The target was a cyclophilin TM1367-like domain-containing protein from Chloroflexota.

Target sequence: MNQHKIKIKIGKIEIQGNMNGCETSIKLLDLLPIIAKVNTWGHEIYFPVGLGKEVEPNSSDIVESGSLAYWPPGDAFCIFYGKTPASTSTEIRAASPVTLLGNVLGDETVFKDVSSGEEITLERSS

Starting nanobody, numbered sequentially along the chain like the target: QVQLQESGGGLVQAGGSLRLSCAASGTTDRINFMGWYRQAPGKEREFVATIKRFGVLHYADSVKGRFTISRDNAKNTVYLQMNSLKPEDTAVYYCAVELIGEPGNLYWGQGTQVTVSS

Structure prediction before any mutation:
Amino acid sequence: MNQHKIKIKIGKIEIQGNMNGCETSIKLLDLLPIIAKVNTWGHEIYFPVGLGKEVEPNSSDIVESGSLAYWPPGDAFCIFYGKTPASTSTEIRAASPVTLLGNVLGDETVFKDVSSGEEITLERSS
Amino acid sequence: QVQLQESGGGLVQAGGSLRLSCAASGTTDRINFMGWYRQAPGKEREFVATIKRFGVLHYADSVKGRFTISRDNAKNTVYLQMNSLKPEDTAVYYCAVELIGEPGNLYWGQGTQVTVSS
Repeated sequence: MNQHKIKIKIGKIEIQGNMNGCETSIKLLDLLPIIAKVNTWGHEIYFPVGLGKEVEPNSSDIVESGSLAYWPPGDAFCIFYGKTPASTSTEIRAASPVTLLGNVLGDETVFKDVSSGEEITLERSS
Repeated sequence: QVQLQESGGGLVQAGGSLRLSCAASGTTDRINFMGWYRQAPGKEREFVATIKRFGVLHYADSVKGRFTISRDNAKNTVYLQMNSLKPEDTAVYYCAVELIGEPGNLYWGQGTQVTVSS
């Protein structure tokens, strides 16, 4: 099973992720590298990427800690590292359906120290 | 410390409208977002809408198209315009803020009752 690996850099944090090869993830990989200012929303980091709000049929508003996802309303790449304002006691939830793109490799809770306005770099890993 | 004062709740017939207000005071320059949650009897408190200090909006699907969140940054006040109200919107509505640097930590108002009769 081949996965497309990415590198996520923000401040002192450098961590890898796997992208799952769905249509949206492949389109995003073709846009890398991306440099943007992050937004936070509970234990979610997101930033716009410029995919043009395309939605895949299998989107979901339930995610896991460590999920990488695309959120069409913000045209945004999302990193979930815990519960968001939309979460329940038993489920981590996005504000509205997202396309799952992959997962963080390693300890996603490192993102706890990230603040809105910090610069993130998303790039392909070799 | 941030303090929240809510107003605007009440009793309204189905199809009606209400406007909630919440003023924040104290350490307001560190607010990441302000917003509204609600809790119906026997249910978990649930997200309704949030607005970031620079206008980025999130809505729960159950209220999208009927509720509008807005913010007056000069007054550090958030509003929730609730239109086309349904009996299932009956709940205690809580104003909430998240501070920059405290992800997942919400500061709450006292809550205001909204009752929608059929």

Every structure and outcome described here was computed, and none was measured.

The first variant carried K52M, in the binder's CDR2. The original lysine formed hydrogen bonds with target S116 and the backbone of target T40. This mutation was predicted to stabilize the complex, and the variant became the running best. Methionine gave up those bonds and lay against target W41, while binder V56 gained a contact with target W71. Hydrogen bonds at a protein surface compete with water, so covering part of a tryptophan with a flexible nonpolar chain may have been worth more.

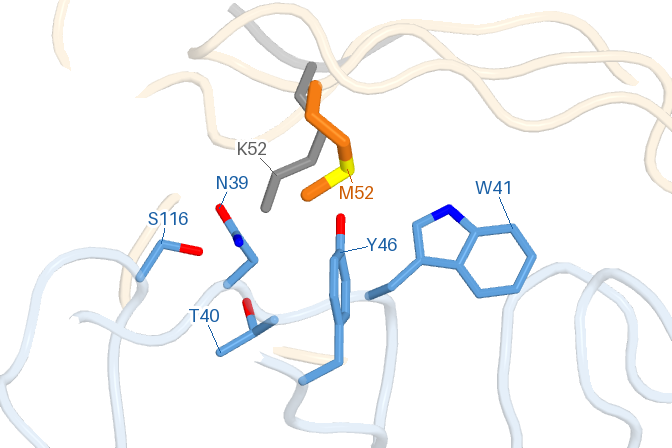
K52M is shown near target T40, W41 and S116, with the old side chain in gray, the new one in orange and target residues in blue. Only one of the repeated predictions is pictured each time, with dashes for its possible hydrogen bonds; the description keeps to bonds found in a majority of the models.

P103K+G104S changed adjacent residues in CDR3. Binder P103 rested against target H43 and hydrogen-bonded to it through its backbone, while G104 only grazed target G42 and H43. The calculation strongly disfavored the pair. The lysine touched target T40 and H43 and formed hydrogen bonds with Y81 and the backbones of K112 and V114, whereas the serine made little contact. However, position 103 lost its backbone bond to H43, and binder E98 lost its bond to target G42. The original proline and glycine may have shaped the loop for those bonds, although neither mutation could be blamed individually.

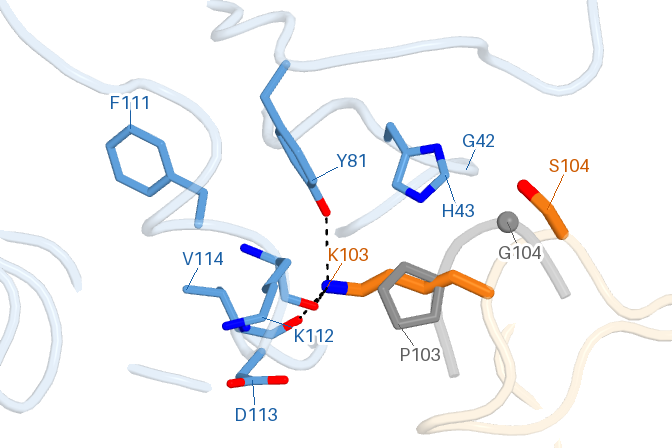
P103K+G104S is shown with target G42, H43, Y81, K112 and V114.

H58R+P103S paired that same proline site with a position in CDR2, where binder H58 nestled among target W41, Y46, W71 and A95. By the score, this variant was far inferior to the running best. Arginine kept the histidine's partners and added a salt bridge to target E44. Serine preserved the backbone bond to target H43 but no longer packed against it. Nearby, binder F47 shifted from target P85 toward A95, and binder T50 and M52 gained packing contacts. The cost could have come from either mutation or both.

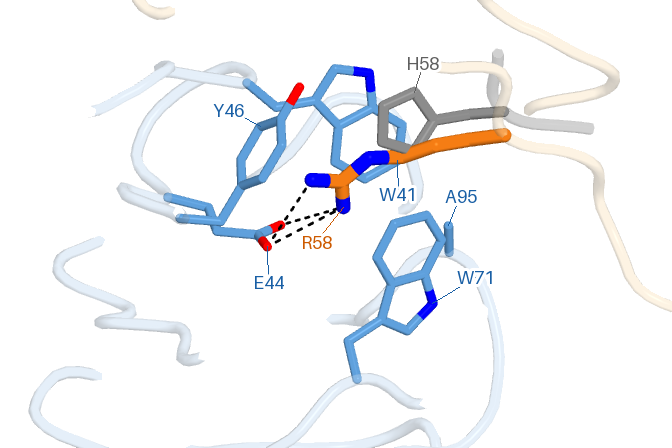
H58R is shown among target W41, E44, Y46, W71 and A95.

E98W replaced the CDR3 glutamate that hydrogen-bonded to the backbone of target G42. The model judged this variant much less likely to bind. It could not place the nanobody with confidence, so no new contacts could be described. A carboxylate is a good acceptor for a backbone NH, and a bulky indole probably could neither take over that role nor fit the same space.

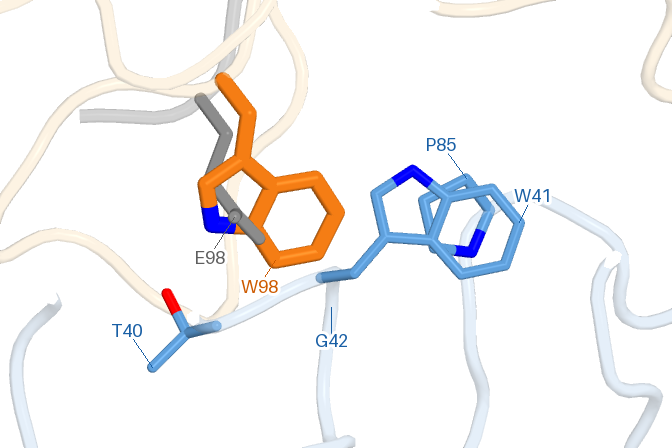
E98W is shown with target T40, W41, G42 and P85.

In F33M+E98R, the same glutamate was changed together with CDR1 residue F33, whose ring lay against target W41 and P85. The combination was expected to hurt badly. Again, no reliable binding arrangement emerged. Arginine reversed the charge and removed the acceptor, while methionine replaced a flat ring with a flexible chain. Either change could have been responsible.

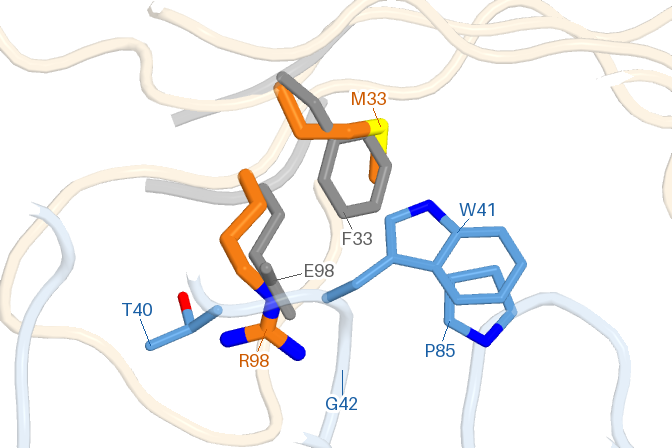
F33M+E98R is overlaid on the earlier design's pose, beside target T40, W41, G42 and P85.

L57P altered a CDR2 leucine that only brushed target W71. The calculation rated it about level with the running best, which stayed unchanged. Proline made no lasting contact with the target, and the contacts of binder M52 with target W41 and binder V56 with target W71 disappeared. The leucine side chain seemed dispensable, and the backbone apparently tolerated proline's restricted geometry.

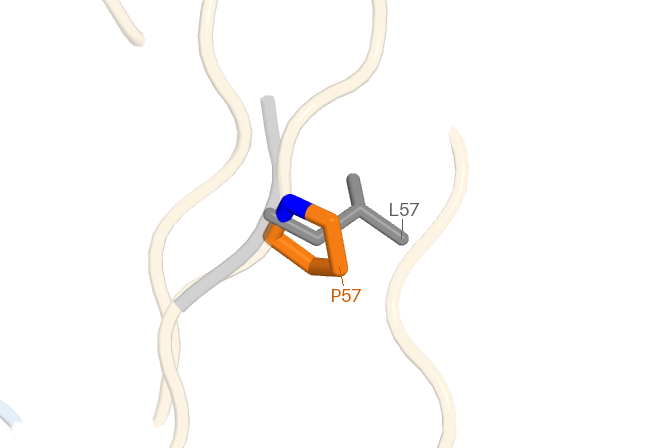
L57P is shown with no target residue near enough to be drawn.

T50I changed the CDR2 threonine that hydrogen-bonded to target W41. It was predicted to destabilize the complex severely. The model found no dependable position for this nanobody on the target. Isoleucine is branched like threonine but is larger and lacks the hydroxyl, so it may have crowded W41 while leaving the indole NH without a partner.

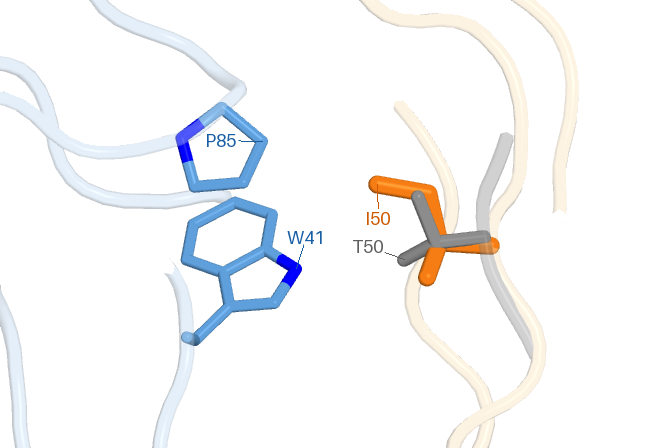
T50I is shown beside target W41 and P85.

H58R was then tested alone, replacing the histidine that lay among target W41, Y46, W71 and A95. The variant was inferior by the score, though less markedly than H58R+P103S. Arginine again kept those contacts and reached target E44, and binder F47, T50 and M52 all gained packing. The contacts therefore did not explain the loss. Possibly the salt bridge could not repay the cost of confining a long, charged chain where a compact ring had fitted. The comparison also suggested that P103S had added a penalty of its own in the earlier pair.

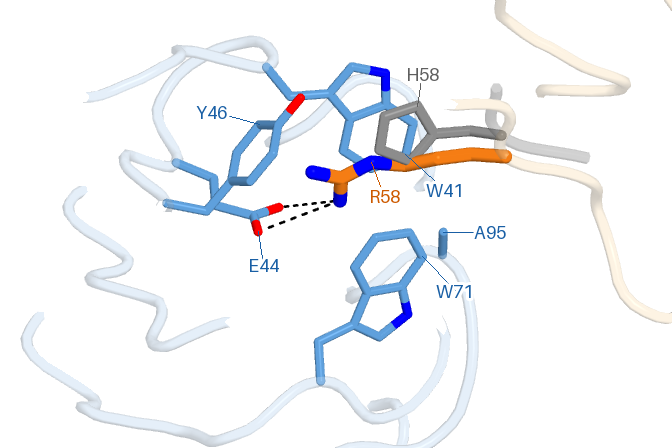
H58R is shown with target W41, E44, Y46, W71 and A95.

F33V put a small, branched side chain in place of the CDR1 ring that spanned target W41 and P85. The calculation disfavored it. Valine still touched W41 but fell short of P85, and binder framework residue Y37 lost its hydrogen bond to the P85 backbone. A new bond from binder R53 to the backbone of target S116 did not make up the difference. The phenylalanine probably helped hold the P85 loop against the nanobody.

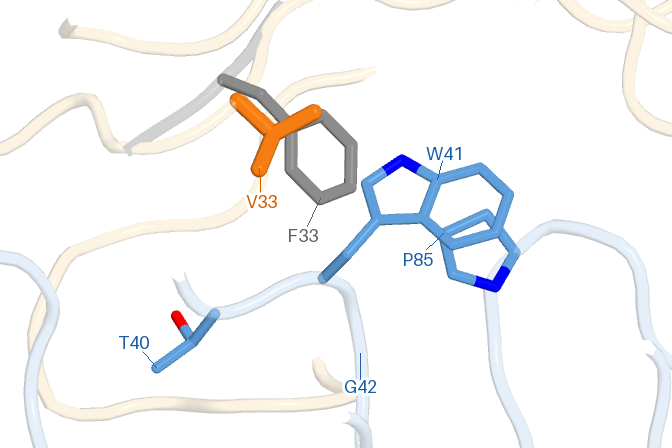
F33V is shown with target T40, W41, G42 and P85.

The neighboring CDR1 position was changed in N32S. The asparagine hydrogen-bonded to both the backbone and side chain of target T40, as well as to target S116. By the model, the serine variant was less likely to bind. Only the bond to S116 survived. An amide can donate and accept hydrogen bonds through separate atoms, and the shorter serine apparently could not bridge both target residues.

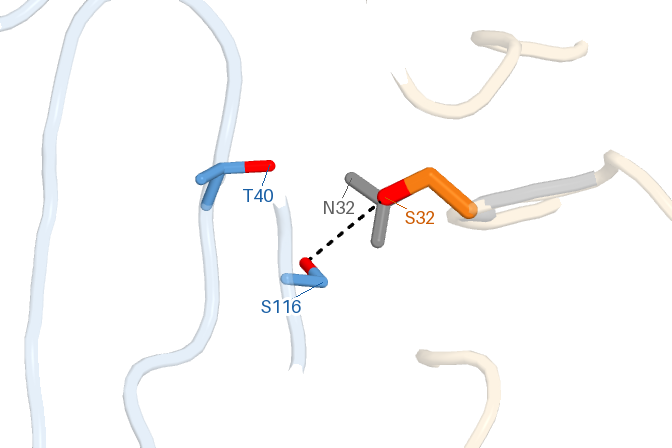
N32S is shown with target T40 and S116.

H58D introduced an acid in place of the CDR2 histidine that contacted target W41, Y46, W71 and A95. A large destabilization of the complex was predicted. Aspartate formed hydrogen bonds with target W71 and S96 and touched W71, P73 and A95, but it lost W41 and Y46. Its neighbors also rearranged: despite some new packing, binder T50 lost its hydrogen bond to W41 and binder F47 left P85. Since both charged replacements fared worse than histidine, this largely aromatic site seemed to prefer a ring that can remain neutral.

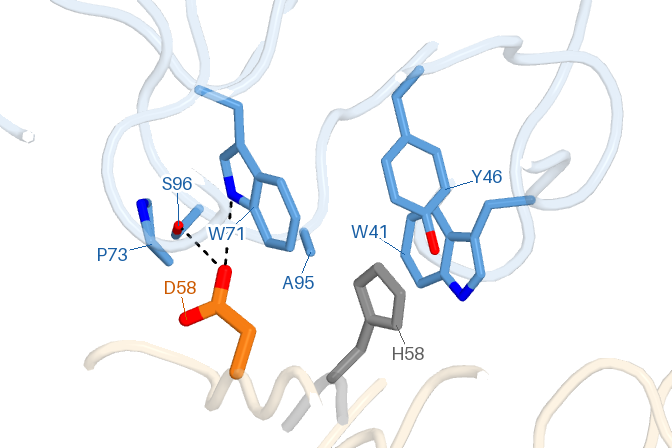
H58D is shown among target W41, Y46, W71, P73, A95 and S96.

G104P changed the CDR3 glycine that lay at the fringe of target G42 and H43. This mutation was expected to hurt greatly. Proline packed against both residues, but binder P103 lost its backbone hydrogen bond to H43. That bond had also vanished with P103K+G104S, which suggested that the loop needed the backbone freedom of glycine more than it needed extra contact.

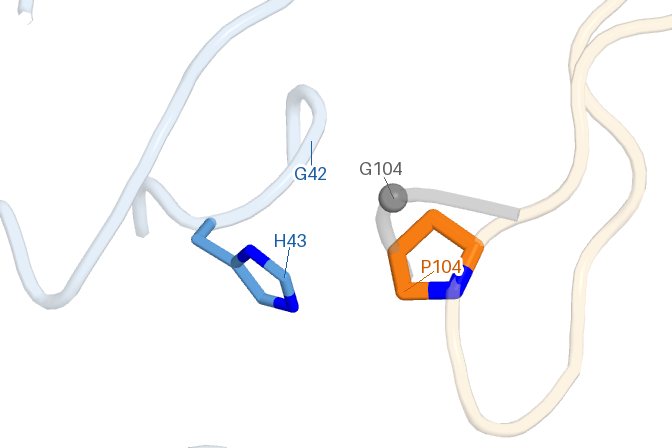
G104P is shown beside target G42 and H43.

Y59R replaced a CDR2 tyrosine that made only glancing contact with target A95. The calculation favored the variant, and it became the running best, carrying K52M+Y59R. Arginine remained just as marginal to the interface, and binder M52 no longer packed against target W41. The contacts offered no explanation for the gain. A more favorable overall charge was one possibility, but no salt bridge appeared to support it.

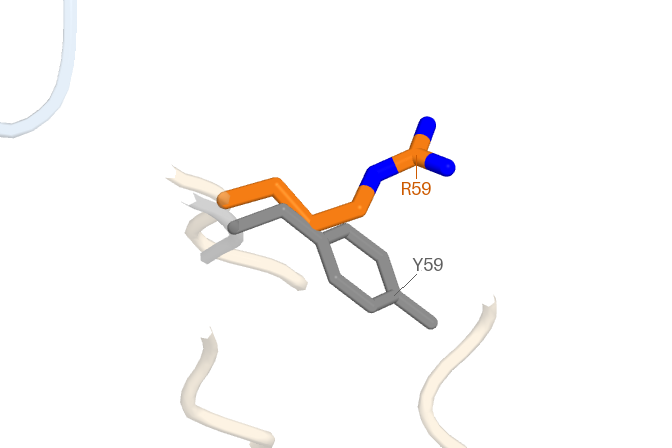
Y59R is shown with no target residue within drawing range.

I100L exchanged one branched nonpolar side chain for its isomer in CDR3, where the isoleucine scarcely reached target S115. It was expected neither to help nor to hurt appreciably, and it was not carried forward. Leucine made a similarly faint contact with target S116. This position probably buried too little surface for the branching pattern to matter.

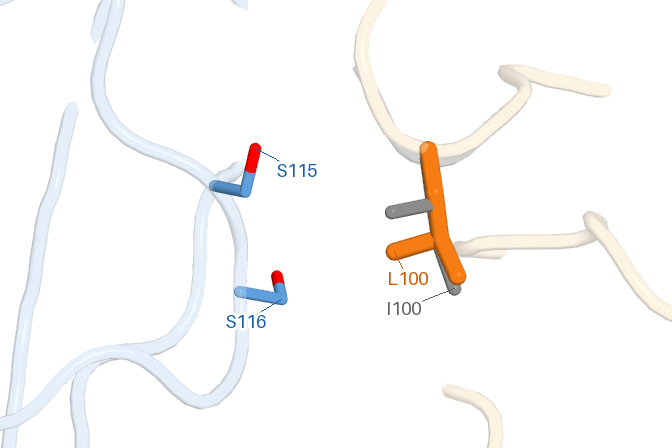
I100L is shown near target S115 and S116.

V56L+L57P changed adjacent CDR2 residues, of which V56 packed against target W71 and L57 merely skimmed it. The pair proved superior by the score and was added to the running best. L56 reached both target Y46 and W71, P57 stayed peripheral, and binder F54 gained a contact with target N39. The longer leucine plausibly covered the aromatic patch better. L57P alone had made little difference in an earlier background, but V56L was never tested separately, so the gain belonged to the pair.

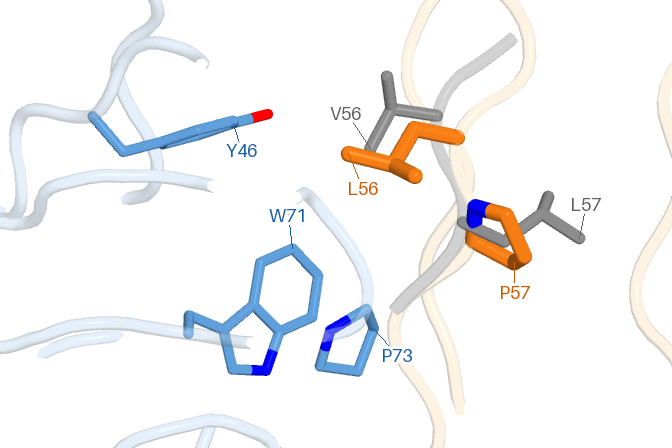
V56L+L57P is shown with target Y46, W71 and P73.

F33L offered a nonpolar side chain longer than valine at the CDR1 position that contacted target W41 and P85. The model made this variant far less likely to bind than the running best. Leucine touched W41 but not P85, and binder F54 lost its contact with target N39. As with valine, a branched chain apparently could not stand in for the reach and flat face of the ring.

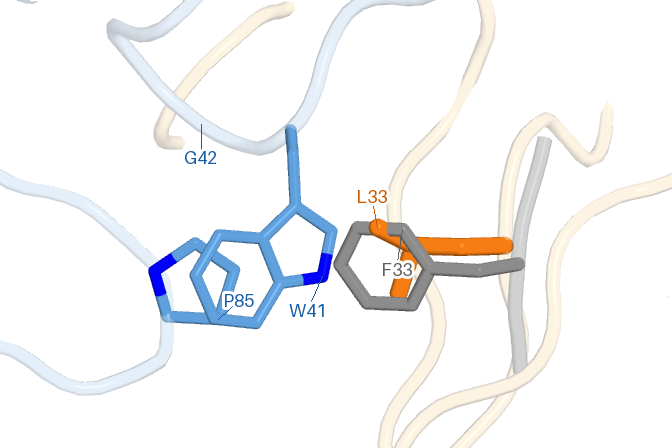
F33L is shown with target W41, G42 and P85.

The best design overall carried K52M+V56L+L57P+Y59R. It was far superior to the starting nanobody by the score, and its interface was predicted with confidence.

Final sequence: QVQLQESGGGLVQAGGSLRLSCAASGTTDRINFMGWYRQAPGKEREFVATIMRFGLPHRADSVKGRFTISRDNAKNTVYLQMNSLKPEDTAVYYCAVELIGEPGNLYWGQGTQVTVSS

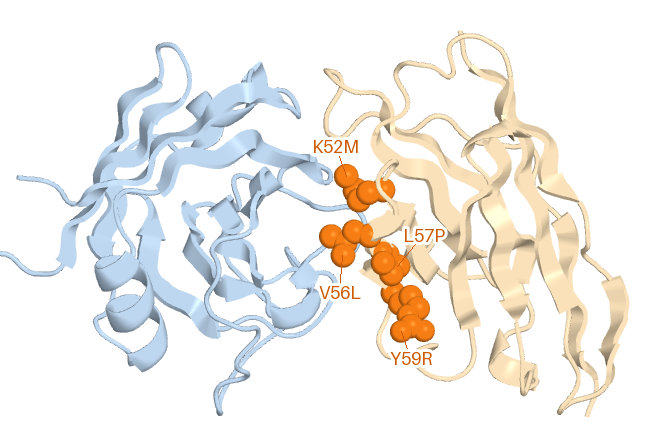
The final complex is shown with the target in pale blue, the binder in pale orange and the side chains that differ from the start as orange spheres.

Taken together, the predictions favored a binder organized around target W41, on a strand at the heart of the site. They preferred an aromatic ring at binder position 33 to span W41 and P85, a small hydroxyl-bearing residue at 50 to hydrogen-bond to W41, and histidine at 58 against W41, W71 and A95. Along the target's T40 to H43 stretch, they favored the amide of binder N32, the carboxylate of E98 and a P103–G104 turn that kept its backbone bond to H43. Binder framework residues Y37, E44 and F47 held the target's P85 to S89 loop, although they were never varied.

The room for predicted improvement lay in and around CDR2: methionine at 52, leucine at 56 over target Y46 and W71 together with proline at 57, and, for unclear reasons, arginine at 59. The predictions argued against aliphatic replacements at 33, a shorter side chain at 32, a larger nonpolar one at 50, charge at 58, bulk at 98 and proline at 104. Added contacts, even a salt bridge, were a poor guide on their own, and the favored variants kept the polar bonds of binder N32, T50, E98 and P103 intact.